# A nanobody interface on a Hymenobacteraceae four helix bundle protein

A lysine near the C-terminus of the target, a four helix bundle protein from Hymenobacteraceae, offers a binder both a hydrocarbon stem to rest against and a charged tip for hydrogen bonds. Around it lie hydrophobic side chains, with arginines toward one side of the site.

Target sequence: MHNFKELKIWQEAMKLAKQVYEVSATFPANERYGLTSQINRAAVSVPSNISEGAGRGSNKEFIQFLNIARGSAFEIETQLLLAQSLGFVSEEQLQPLLQQVSMVQRMINRFKDKLLSDLK

Starting nanobody: QVQLVESGGGVVQPGRSLRLSCAASGFTSNIFTMGWYRQAPGKQRELVASILVLFNGKNYADSVKGRFTISRDNSKNTMYLQMNSLKPEDTAVYYCATTGFRGIDTEDYWGQGTQVTVSS

Predicted starting complex, target first:
Amino acid sequence: MHNFKELKIWQEAMKLAKQVYEVSATFPANERYGLTSQINRAAVSVPSNISEGAGRGSNKEFIQFLNIARGSAFEIETQLLLAQSLGFVSEEQLQPLLQQVSMVQRMINRFKDKLLSDLK
Amino acid sequence: QVQLVESGGGVVQPGRSLRLSCAASGFTSNIFTMGWYRQAPGKQRELVASILVLFNGKNYADSVKGRFTISRDNSKNTMYLQMNSLKPEDTAVYYCATTGFRGIDTEDYWGQGTQVTVSS
């Protein structure tokens, strides 16, 4: 069994995913198969790709999956801002989520930077 | 506080072997890599080998591939560097180092170093 559950970046990504599910549950019901479904898929993708990369056993492969996770975190950010522009969330609701997604993006970058430096 | 204790350095003839050990003690949570670096007189410190602590993913400098092996004893929180077929070019101070998260940034911890001298 892999110890990815002990990785700080995975733990923060799981927290982000839970927060996204909580806010998207308040989106209009007619978005169930639209924005709600899309943002929830992106939210799950972040911790899932971190754990998938951890299971691959090499720095190079881990970096590939971290790139995917980071892309999904940018997707979440875009979809949160879209939800705000559509009136689905207030700025007050949005700020903690934007802070969490930014933290996850930065931690992924720091982790990647170390793995990259070790490849050289 | 994190402490790294190296052992196993010494003076050996070309072609012989040494095994370096690095024991991590103190606050070691959030550490995700451990590695060996070396610095020869007048040269920059360079990576020799590293390991992803939680996943045993390993990386080696080209100059030591096939001769050196990094490993970790999960039960002792200890990392090893088996150095076979030693060459005079391997002469250096060898440092154990770890990298982990402190908040959203990474932080490096270094041992004091152990001298390895390969000469006739």

All structures and binding effects here are computed predictions, not experimental findings. Each step is compared with the parent, meaning the best design so far. Residues are numbered sequentially along each chain, not by an antibody scheme.

## CDR1 and CDR3 along the C-terminal helix

Step 1 is Phe32Tyr + Asp105Glu, and predicted binding is weaker. In the parent, binder Phe32 in CDR1 rests on target Phe111 and Lys114, while Asp105 in CDR3 forms a salt bridge with target Arg110. The variant has no reliable modelled placement. Either the added hydroxyl or the longer acid could disturb the fit, and their effects cannot be separated.

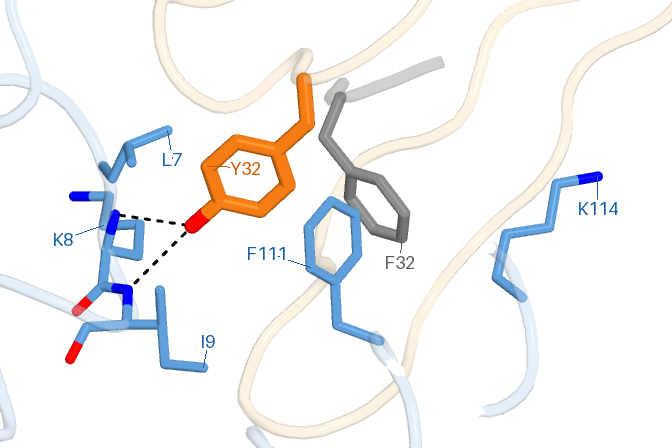
Phe32Tyr is shown near target Phe111 and Lys114, with the old side chain gray, the new one orange and target residues blue. Throughout, dashed lines are the polar contacts of just the one model drawn; the discussion ignores those that don't recur across predictions.

## CDR2 around target Phe62

Step 2, Gly57Ala in CDR2, makes the modelled interaction much weaker. The binder's glycine only grazes the target's own Gly57, in a loop. With no dependable structure for the alanine variant, contacts do not explain why a methyl group costs so much.

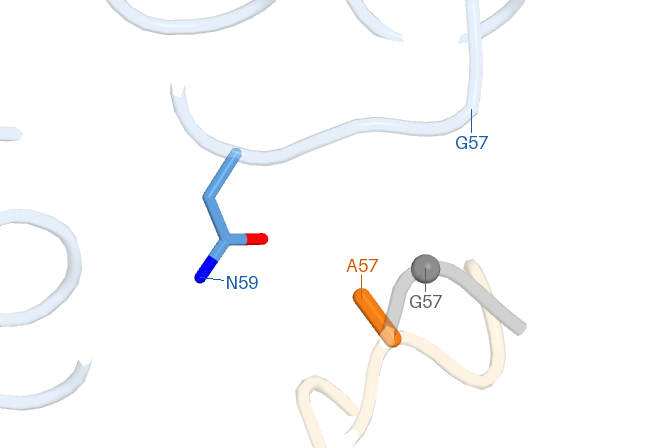
Binder Gly57Ala is shown beside target Gly57 and Asn59.

With Leu52Tyr + Phe55Leu in step 3, predicted affinity decreases sharply. The parent's Leu52 lies against target Phe62 and Leu115, and its Phe55 occupies a hydrophobic patch of target Phe4, Leu7, Ala54 and Phe62. The variant cannot be placed with confidence, and this pair alone does not show which change is responsible.

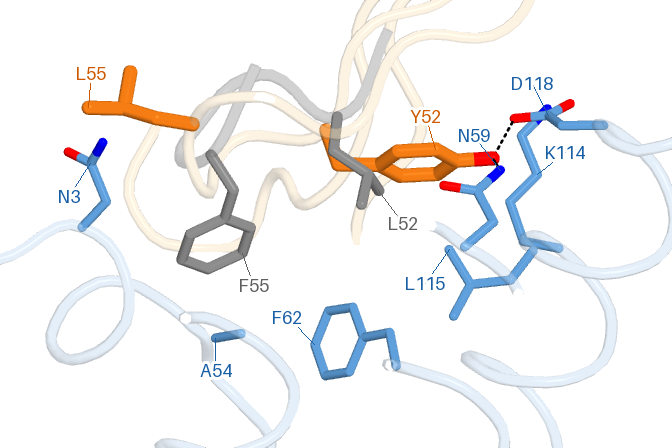
Leu52Tyr + Phe55Leu is shown among target Asn3, Ala54, Phe62 and Leu115.

Step 4, Phe55Leu alone, is predicted to bind more tightly and becomes the parent. Leucine keeps the ring's partners and adds target Asn3, which binder Leu54 stops touching. The patch may accommodate a smaller aliphatic side chain more easily. This result also points to Leu52Tyr as the likely liability in step 3.

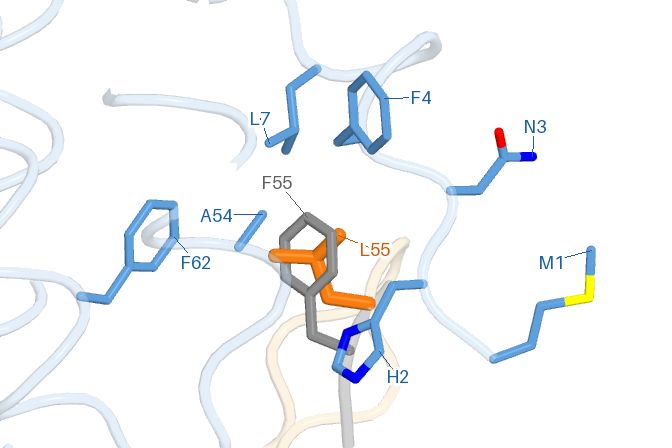
Phe55Leu is shown with target Asn3, Phe4, Leu7, Ala54 and Phe62.

## CDR1 at target Lys114 and CDR2 at the target loop

Step 5 introduces Phe32Val, and predicted binding is much weaker. The change removes the ring that lies on target Phe111 and Lys114, and no trustworthy bound arrangement emerges. Valine is hydrophobic, but probably too short to cover both the target's ring and the lysine stem.

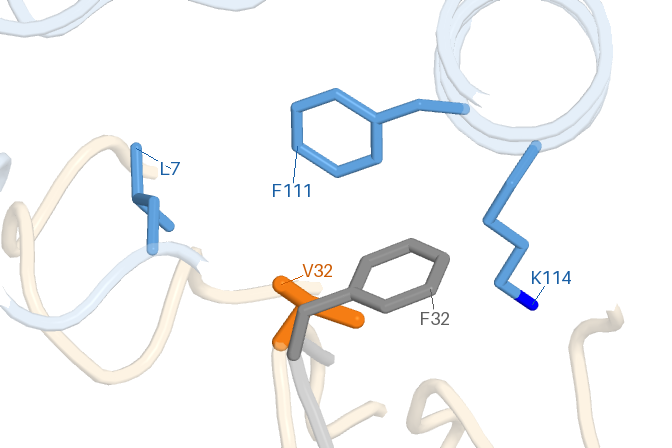
Phe32Val is shown near target Leu7, Phe111 and Lys114.

In step 6, Thr33Ile + Gly57Phe, the modelled interaction gets stronger, and both changes are carried forward. Binder Ile33 leans on target Lys114 as threonine did. Binder Phe57 replaces a glycine that had no lasting contact and spreads over target His2, Ala54, Gly57, Ser58, Asn59 and Phe62. Elsewhere, binder Leu52 reaches target Phe111, while binder Thr99 loses its hydrogen bond to target Lys114. The surface covered by the new ring, beyond an alanine's reach, is a plausible source of the gain, but neither change is tested alone.

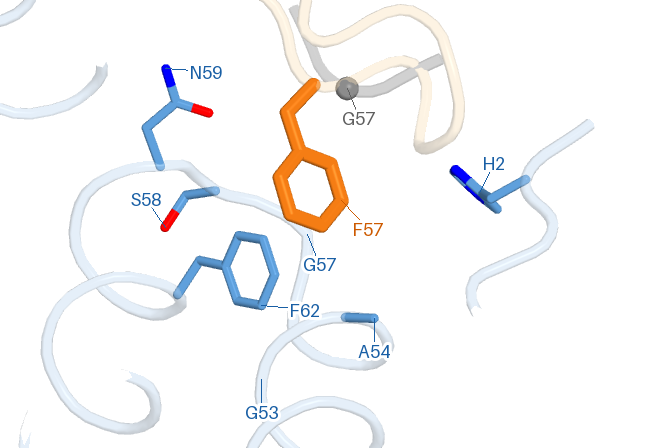
Binder Gly57Phe is shown with target His2, Ala54, Gly57, Ser58, Asn59 and Phe62.

Phe32Gly, in step 7, greatly decreases predicted affinity. Glycine has no side chain to offer target Phe111 and Lys114 and may also loosen CDR1, though the variant's placement is too uncertain to tell. Together with the valine result, this suggests that position 32 needs the ring's bulk.

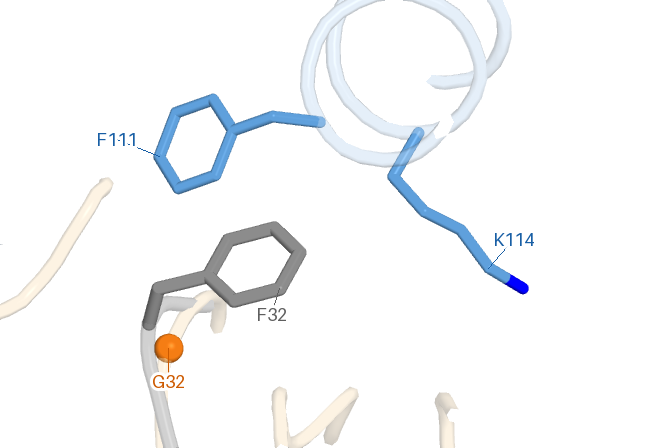
Phe32Gly is shown beside target Phe111 and Lys114.

## Binder position 52 between the target phenylalanines

Step 8, Leu52Met, leaves predicted binding essentially unchanged, and the parent keeps leucine. Methionine meets the same target residues, Phe62, Phe111 and Leu115. A flexible nonpolar chain of similar volume appears able to do the same job.

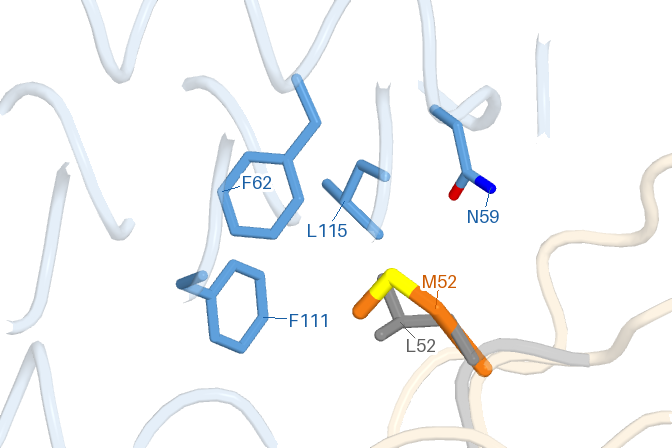
Leu52Met is shown among target Asn59, Phe62, Phe111 and Leu115.

The step 9 variant, Leu52Ile, is predicted to bind more weakly. Isoleucine retains leucine's partners and also touches target Asn59, while binder Phe57 loses its contact with that residue. Branching closer to the backbone may unsettle the neighbouring ring, so shape seems to matter as well as volume.

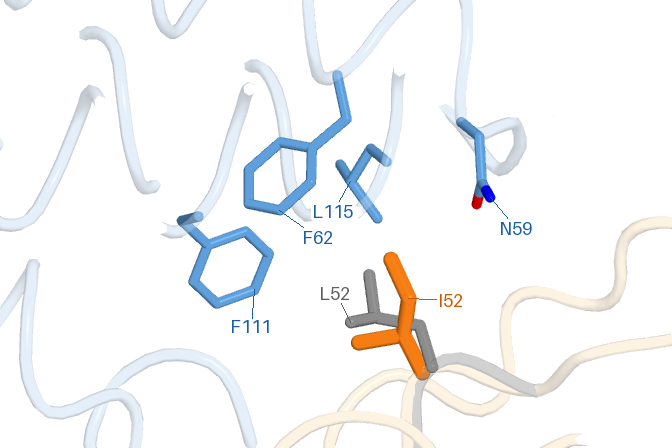
Leu52Ile is shown with target Asn59, Phe62, Phe111 and Leu115.

## CDR3 at the target methionines

Step 10 makes the change Ile104Tyr, and predicted affinity increases, giving a new parent. Like isoleucine, tyrosine lies across target Met103, Arg106 and Met107. Binder Asp105 gains a salt bridge to target Arg106, while binder Leu55 loses a contact with target His2. Aromatic rings pair well with methionine and arginine, and this one may also help position Arg106 for the new bridge.

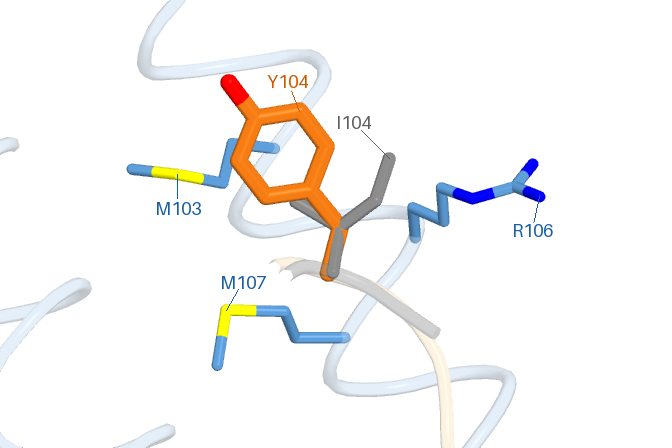
Ile104Tyr is shown against target Met103, Arg106 and Met107.

## The CDR2 cluster and CDR3 at target Arg110

Step 11, Leu55Phe, restores the starting residue, and the modelled interaction gets weaker. The ring keeps leucine's partners and adds target Asn3, and binder Ser50 gains a hydrogen bond to target Asp118. However, binder Phe57 comes away from target Ala54 and Phe62. The binder's rings may compete for space, although leucine was already favored before Phe57 was present.

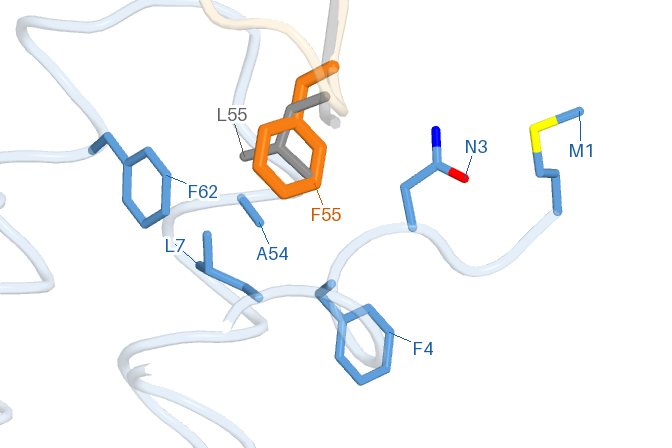
Leu55Phe is shown near target Asn3, Phe4, Leu7, Ala54 and Phe62.

With Leu52Phe in step 12, predicted binding is far weaker. In this parent Leu52 touches target Phe62 and Phe111, and phenylalanine extends to target Leu7 and Leu115 as well. The added contacts do not explain the loss, but a rigid ring may strain a space suited to leucine, consistent with the tyrosine in step 3.

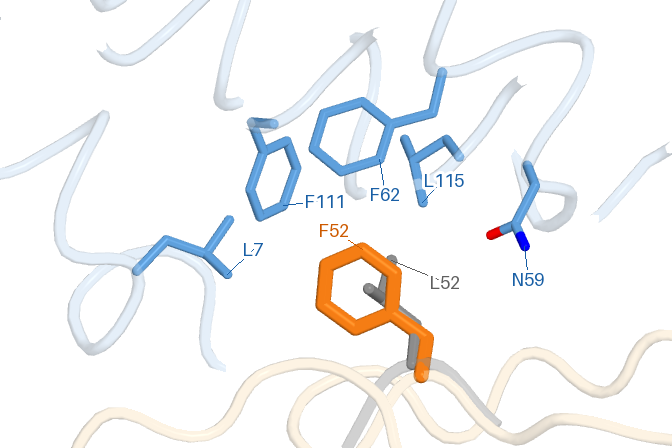
Leu52Phe is shown among target Leu7, Phe62, Phe111 and Leu115.

Step 13 is Thr106Glu in CDR3, and predicted affinity decreases steeply. Threonine rests against target Arg110, whereas glutamate forms a salt bridge with it, and binder Thr99 regains its hydrogen bond to target Lys114. Meanwhile, binder Phe101 loses target Lys8 and Ile9, and binder Asp105 loses its bridge to target Arg106. The new charge pair seems to come at the expense of the loop's overall fit.

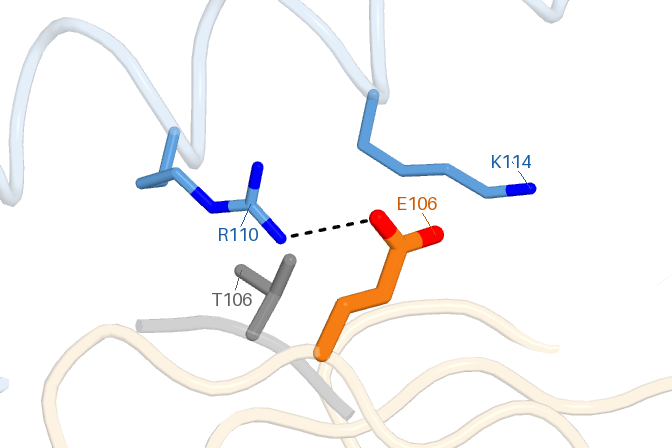
Thr106Glu is shown with target Arg110 and Lys114.

Leu52Glu, in step 14, is predicted to bind much more weakly. Glutamate touches target Phe111 and Leu115 but gives up Phe62. Binder Ile33 and Tyr37 lose their hold on target Lys114, and binder Phe57 leaves target Ala54. New contacts elsewhere, including a salt bridge from binder Asp108 to target Lys114, do not compensate. The likely cost is burying a charge among hydrophobic side chains.

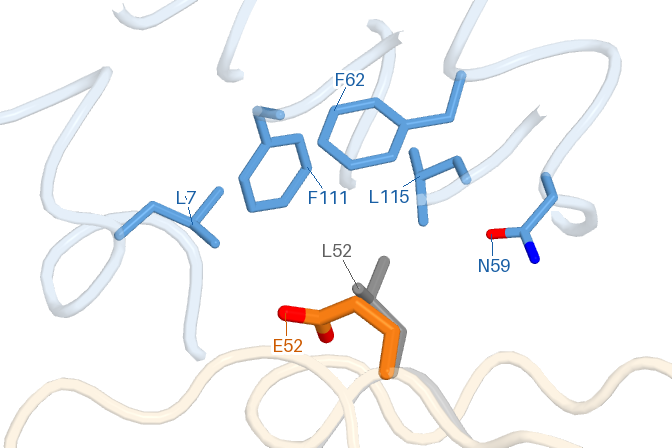
Leu52Glu is shown near target Phe62, Phe111 and Leu115.

Step 15 combines Leu52Phe + Phe57Trp, and the modelled interaction gets far weaker. Both parent residues touch target Phe62, with binder Phe57 also covering target Ala54, Gly57 and Ser58. The variant yields no reliable complex. Since Leu52Phe is already very costly alone, little can be concluded about tryptophan.

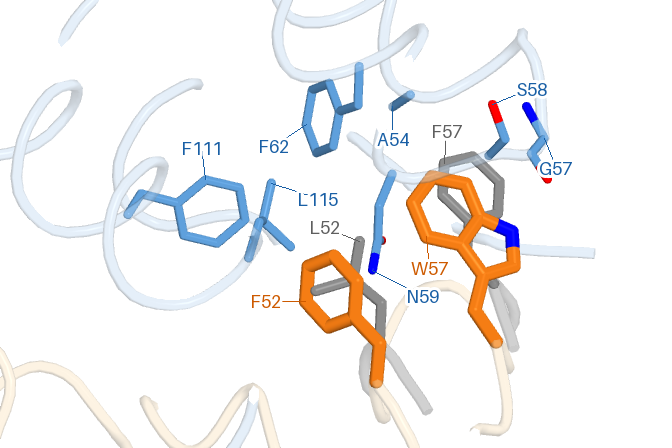
Leu52Phe + Phe57Trp is shown with target Ala54, Gly57, Ser58, Phe62 and Phe111.

In step 16, Thr106Asn, predicted binding is much weaker. Asparagine stays against target Arg110 and adds a hydrogen bond to its backbone, while binder Ile33 gains target Leu115. These contacts do not account for the decline. As glutamate also fares poorly here, threonine's compact, branched shape may support the conformation of CDR3.

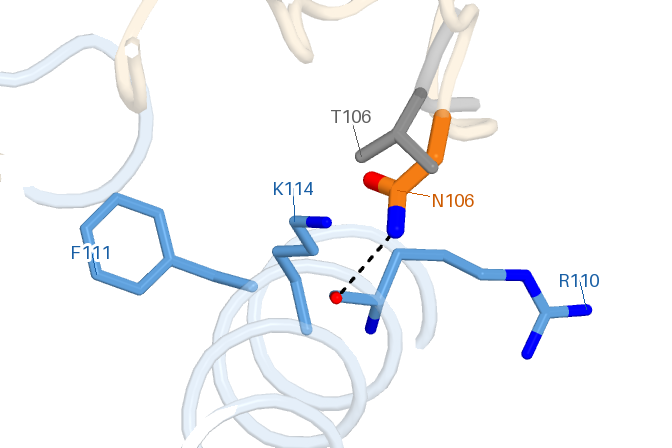
Thr106Asn is shown beside target Arg110, Phe111 and Lys114.

## The interface as a whole

The best design in the series comes from step 10 and carries Thr33Ile + Phe55Leu + Gly57Phe + Ile104Tyr. It is predicted to bind far more tightly than the start, with moderate confidence in the modelled interface.

Final nanobody: QVQLVESGGGVVQPGRSLRLSCAASGFTSNIFIMGWYRQAPGKQRELVASILVLLNFKNYADSVKGRFTISRDNSKNTMYLQMNSLKPEDTAVYYCATTGFRGYDTEDYWGQGTQVTVSS

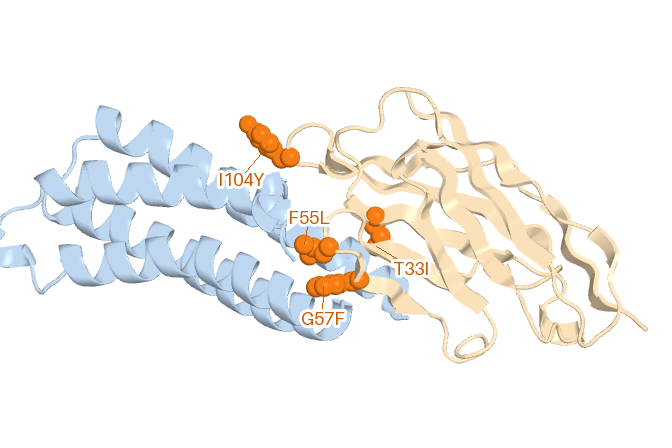
The whole final complex is shown with the target pale blue, the binder pale orange and side chains that differ from the start as orange spheres.

The predictions favor a closely fitted hydrophobic CDR2 around target Phe62: leucine or methionine at binder position 52, leucine at 55, and phenylalanine at 57, whose support comes only in combination with Ile33. They favor binder Phe32 against target Phe111 and Lys114, Tyr104 across the target methionines, and Thr106 beside target Arg110. Binder Asp105 pairs with the target arginines, Phe101 covers target Ile9, Met107 and Phe111, and framework Tyr37 hydrogen bonds to target Lys114 and Asp118, though none of these binder residues is varied alone.

The predictions disfavor small residues at binder position 32, an aromatic ring, an acid or isoleucine at 52, phenylalanine at 55, alanine at 57, and glutamate or asparagine at 106. An added salt bridge or hydrogen bond does not ensure stronger predicted binding here, so each should be weighed against the fit of the neighbouring residues.